# Changing a minibinder at the surface of a ribokinase

Target, a ribokinase from Coriobacteriia: MADRGIVAVFGSMNMDLSVACERMPRAGETVGGSGFITNAGGKGANQAVAAARMGVRTCMIGAVGRDAFGDVLVAGLQDAGVDCDFVARRDDVETGTATIIRCESDNRIVLSPGANHALAGEDVACALRRLVADGLDGDANDIAPAAGSVFIAQGECGLMATAAALSCAHRLGFYTVFNPAPACELPAEAWPAVDLVCPNETECQALTGILPADDASCVAALNALLAKGAGAAVITLGGAGSVTFGDGGELLRMPALSSTVVDTTAAGDTFIGALAAARLKGLPLFECMAAGARASAVTVSRLGAQQSIPTRAEVEHWFC

Starting binder, 64 residues: MTPGEQLFLLERNTKLVREAVRRFREEHADDPDAQRLIVDPAELEGEHIVITVYGGDREDVFRF

The site spans a target strand (G249 to M254), the loop after it (P255 to S258) and a helix bearing F286, E287, A290 and R294, with D215 and F319 at the edges. The binder's first helix lies across this surface, while its loop residues L37 and V39 form backbone hydrogen bonds with target L251. All structures and binding outcomes here come from computation, not experiment.

## H28Y

With H28Y, predicted binding is greatly improved over the start. Neither histidine nor tyrosine at this helix position makes steady contact with the target. Nearby, binder R25 gains packing against target E250, its salt-bridge partner. The tyrosine may act indirectly by settling the helix, but the contacts do not explain so large a gain. Y28 is carried forward.

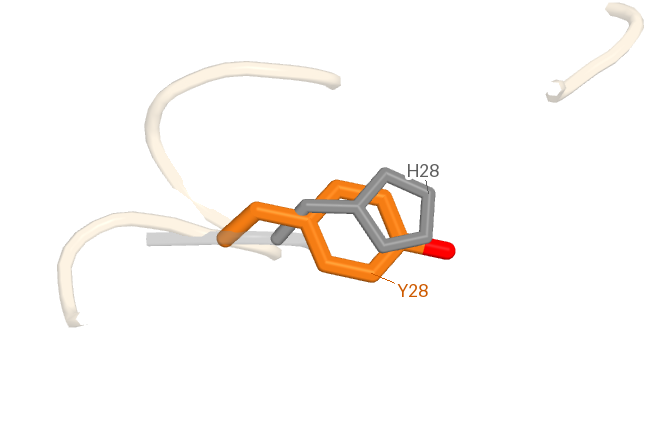
H28Y, with the old side chain in gray and the new in orange; target residues, blue in these close-ups, are too distant to appear. Dashes in these pictures mark polar contacts in a single prediction; some don't hold up in repeat predictions, and the text doesn't count them.

## Q6K/R25V

Q6K/R25V sharply reduces predicted binding relative to the best design so far, leaving no reliable docking arrangement. Binder Q6 hydrogen-bonds to target S258, while R25 bonds to the G248 backbone and pairs with E250. Lysine lacks glutamine's amide, and valine has neither arginine's reach nor its charge. Polar anchors at opposite ends of the helix change together, so their effects cannot be separated.

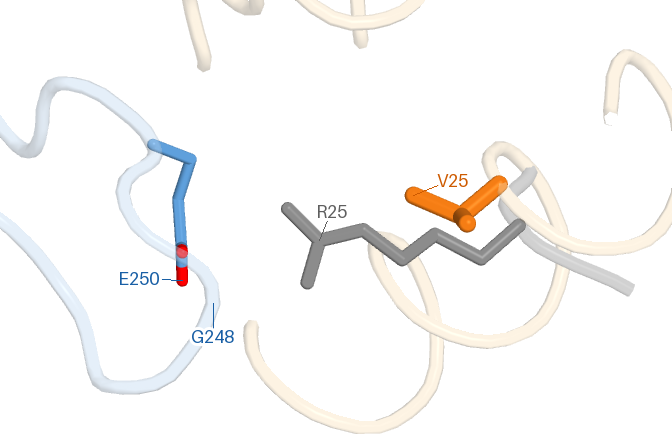
R25V beside target G248 and E250.

## P41I

Predicted binding is greatly reduced by P41I, and the binder's placement becomes uncertain. In the binder loop, P41 rests against target R253 and P255. Isoleucine is also nonpolar, but it is branched and lacks the ring that restrains the backbone. Proline probably supplies both a compact fit and the loop's shape.

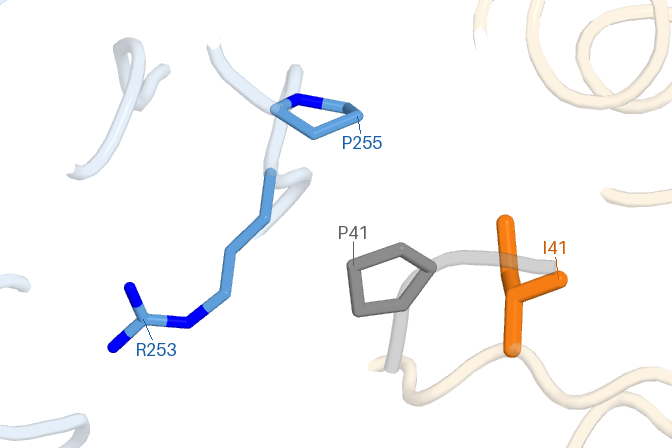
P41I with target R253 and P255.

## L7Y/T14V/R25K/V39Y

Together, L7Y/T14V/R25K/V39Y leave predicted binding much reduced, with no dependable model of the complex. Binder L7 touches target R294 and F319, T14 meets F286 and E287, and V39 lies against L252. The tyrosines may crowd their sites, and lysine keeps R25's charge without the guanidinium group available to G248 and E250. No single change can be blamed.

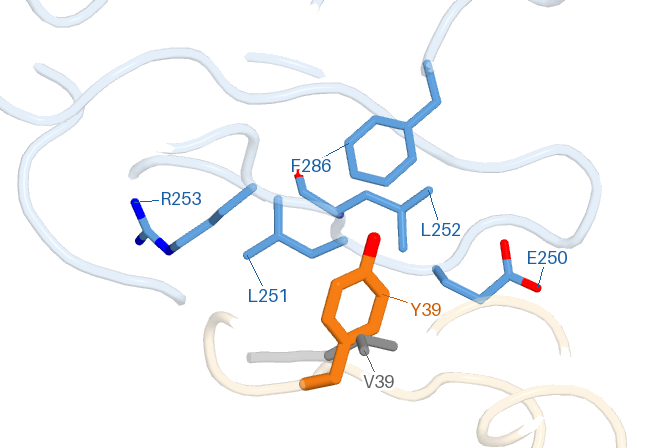
V39Y overlaid on the earlier design's pose, near target E250, L251, L252, R253 and F286.

## L7I/Y54R

The pair L7I/Y54R improves predicted binding. On the binder's second strand, Y54 has no lasting target contact, whereas R54 forms a salt bridge with target D215. In the helix, I7 keeps leucine's contact with F319 but loses R294, and R25 loses its packing on E250 while retaining the salt bridge. The new charge pair is a plausible source of the gain, though it is not tested alone. Both changes are kept.

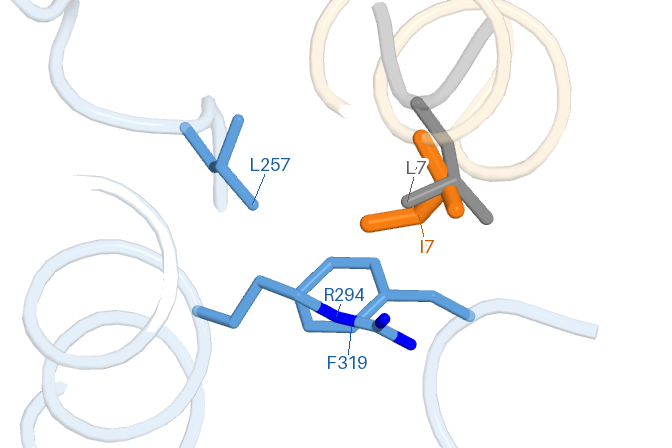
L7I among target L257, R294 and F319.

## L10Y/V17S/R25L/I38L

For L10Y/V17S/R25L/I38L, predicted binding is strongly reduced and no convincing pose emerges. Binder L10 sits among target M254, L257, A290 and R294, where tyrosine may be too large. Serine replaces V17's nonpolar contact with F286, leucine cannot reproduce R25's salt bridge, and I38L reshapes a side chain lying against D215 and L251. Any of these could contribute.

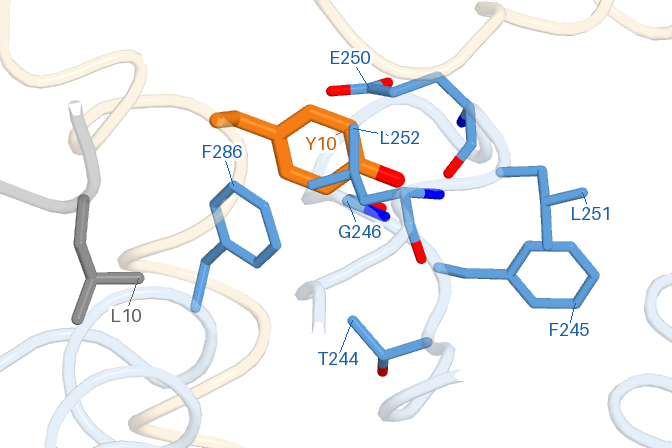
L10Y superimposed on the earlier design's pose, with target residues including E250, L251, L252 and F286.

## E59R

E59R greatly reduces predicted binding. Position 59, on the binder's third strand, has no steady target contact with either side chain. The losses appear in the helix: Q6 stops packing on target S258, V17 leaves F286, and R18 loses its salt bridge with E287. Reversing the charge may disturb the binder's fold or orientation, but the contacts do not show how.

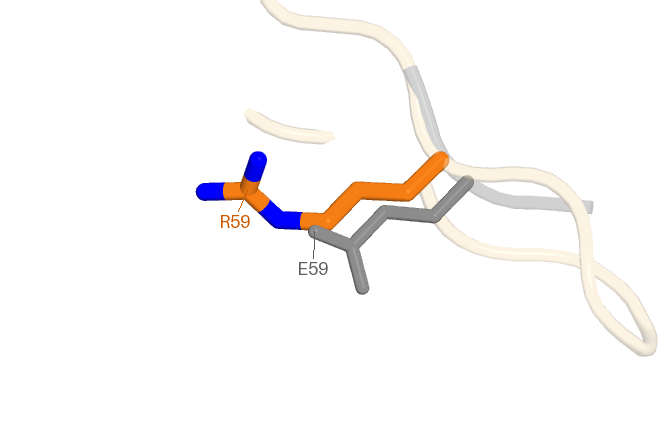
E59R, with no target residue near enough to draw.

## V21K

With V21K, predicted binding is again heavily reduced, and the complex cannot be modelled with confidence. Binder V21 packs against target E250, so a lysine might seem to offer a salt bridge. The result suggests that a compact nonpolar side chain fits here better than a long charged one, especially as R25 already pairs with that glutamate.

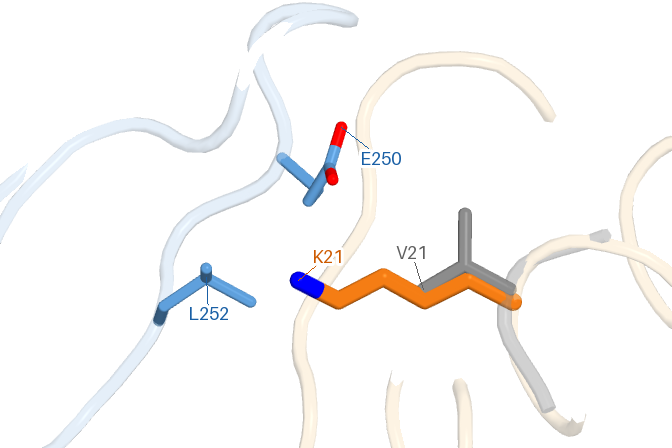
V21K placed on the earlier design's pose, next to target E250 and L252.

## L10R

Predicted binding is severely reduced by L10R, with no well-defined pose. This variant isolates the binder leucine lodged among target M254, L257, A290 and R294. Arginine would bring a charge into largely nonpolar surroundings, next to the like charge of R294. Both effects probably count against it.

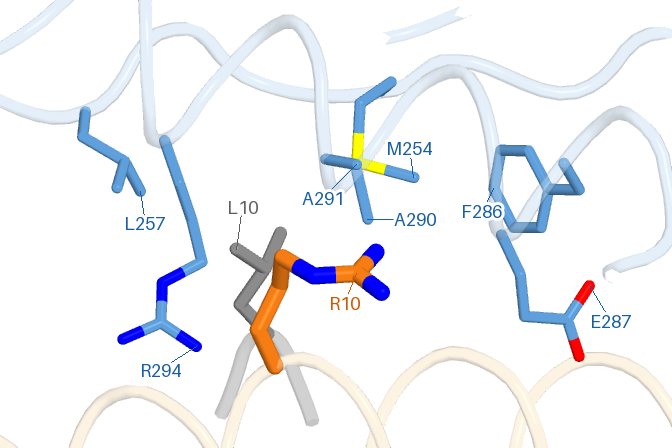
L10R overlaid on the earlier design's pose, amid target residues including M254, L257, A290 and R294.

## Q6N/I7W

The Q6N/I7W variant shows greatly reduced predicted binding. Binder Q6 packs against target L257 and S258 and hydrogen-bonds to the S258 backbone. Asparagine, one methylene shorter, only grazes L257. W7 reaches R294 as well as F319, so a broader contact at one position does not ensure a better interface. The lost hydrogen bond, the bulky ring or both may be responsible.

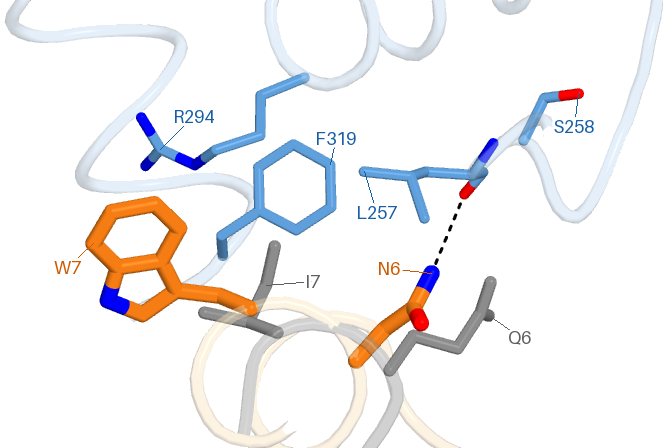
Q6N and I7W with target L257, S258, R294 and F319.

## T14V/V17A/R36K/L37P

Predicted binding is improved by T14V/V17A/R36K/L37P. Binder V14 gives up threonine's hydrogen bond to target E287 but still packs against F286 and E287, offering a methyl in place of a hydroxyl. The smaller A17 hardly reaches F286.

In the binder loop, K36 touches target G249, where arginine made no steady contact. P37 preserves the packing on E250 and the backbone hydrogen bond with L251. Proline can still accept such a bond through its carbonyl, and its ring may stiffen the loop. All four changes are carried forward, with the credit unassigned. T14V also appeared in an earlier losing combination, which shows how little a group result says about one member.

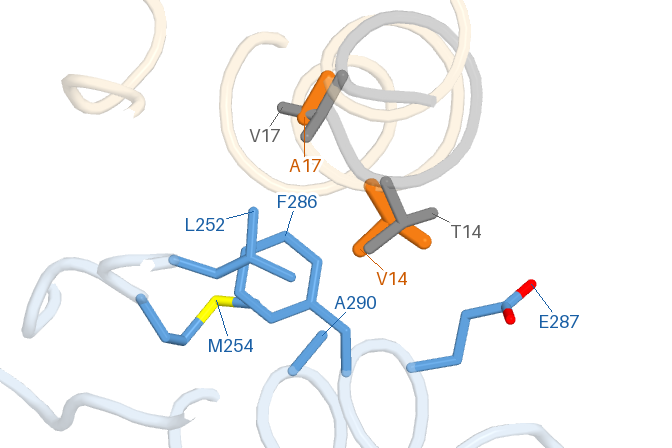
T14V and V17A near target L252, M254, F286, E287 and A290.

## I7A/L10D

I7A/L10D leaves predicted binding greatly reduced and the docking unresolved. In the best design so far, binder I7 contacts target R294 and F319, which alanine may be too short to reach. Aspartate at position 10 could in principle pair with R294, but it replaces leucine's packing against M254, P255, L257 and A290 with a charge. Although two positions change, the result agrees with L10R in suggesting a need for nonpolar contact.

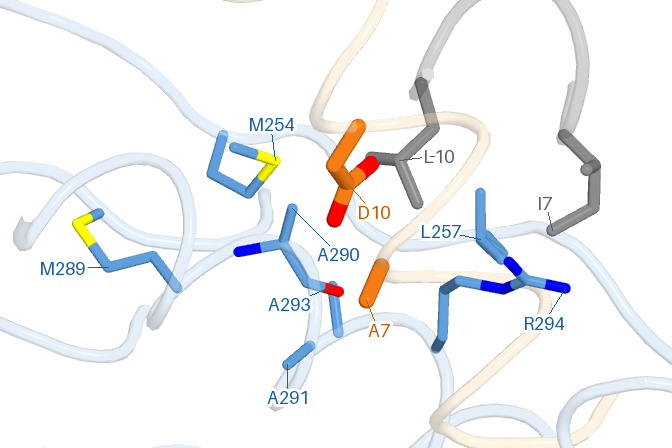
L10D and I7A superimposed on the earlier design's pose, with target residues including M254, L257, A290 and R294.

## I7L

Restoring leucine with I7L leaves predicted binding essentially unchanged. Both isomers pack against target R294 and F319, although binder P3 loses its contact with F319 in the variant. Either medium-sized aliphatic side chain seems to serve, which hints that R54 supplied the earlier L7I/Y54R gain. I7 stays.

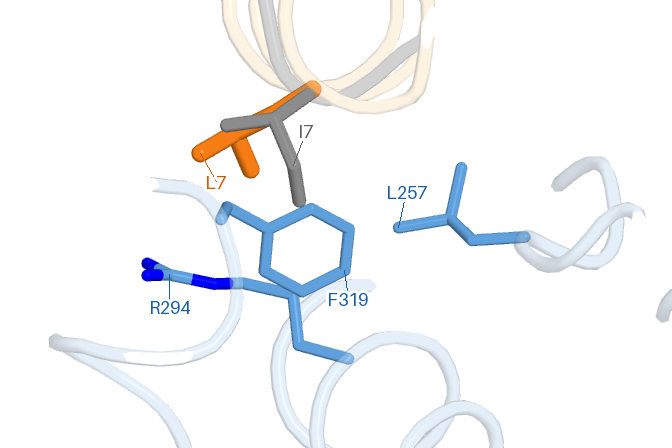
I7L beside target L257, R294 and F319.

## V14N/V21H

With V14N/V21H, predicted binding is much reduced, and no trustworthy pose is found. Binder V14 lies against target F286 and E287, and V21 against E250. Both replacements are more polar and lack valine's compact branched shape. Since threonine was tolerated at 14, shape may matter there more than polarity, but this pair does not separate the two positions.

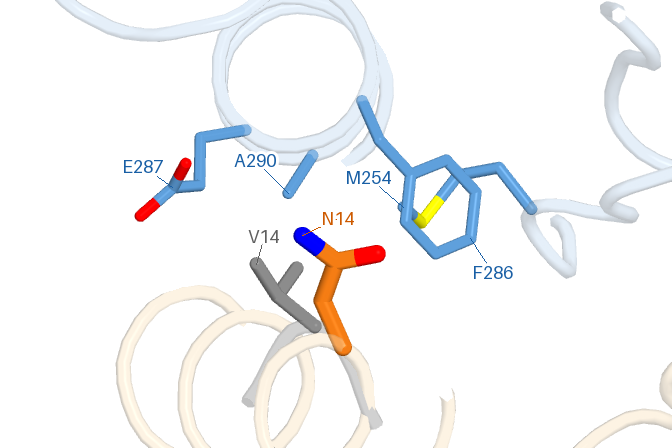
V14N laid over the earlier design's pose, near target M254, F286, E287 and A290.

## What the target asks of a binder

The best design overall carries L7I/T14V/V17A/H28Y/R36K/L37P/Y54R. Its predicted binding is greatly improved over the start, and its interface is modelled with confidence.

Final binder: MTPGEQIFLLERNVKLAREAVRRFREEYADDPDAQKPIVDPAELEGEHIVITVRGGDREDVFRF

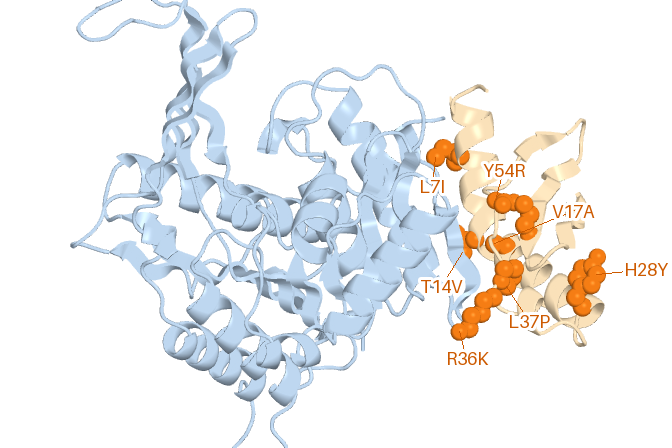
The final complex, with the target in pale blue, the binder in pale orange and side chains that differ from the start as orange spheres.

The predictions favor a binder helix with aliphatic side chains along its contact face: leucine at 10 against target M254, L257 and A290, isoleucine or leucine at 7 against R294 and F319, a small branched residue at 14 against F286, and valine at 21 against E250. Beside the helix, they favor a loop whose residues 37 and 39 bond to the L251 backbone, with proline at 41 against R253 and P255.

Polar contacts surround this packing. In the final model, binder Q6 bonds to target S258, while binder E11, R18, R25 and R54 pair with target R294, E287, E250 and D215, respectively. Every variant replacing Q6 or R25 fares worse, though always alongside other changes.

The computed results argue against a charge at 10, lysine at 21 and isoleucine at 41, and less directly against large aromatics at 7, 10 or 39. Positions away from the target matter too, with the predictions favoring tyrosine over histidine at 28 and glutamate over arginine at 59.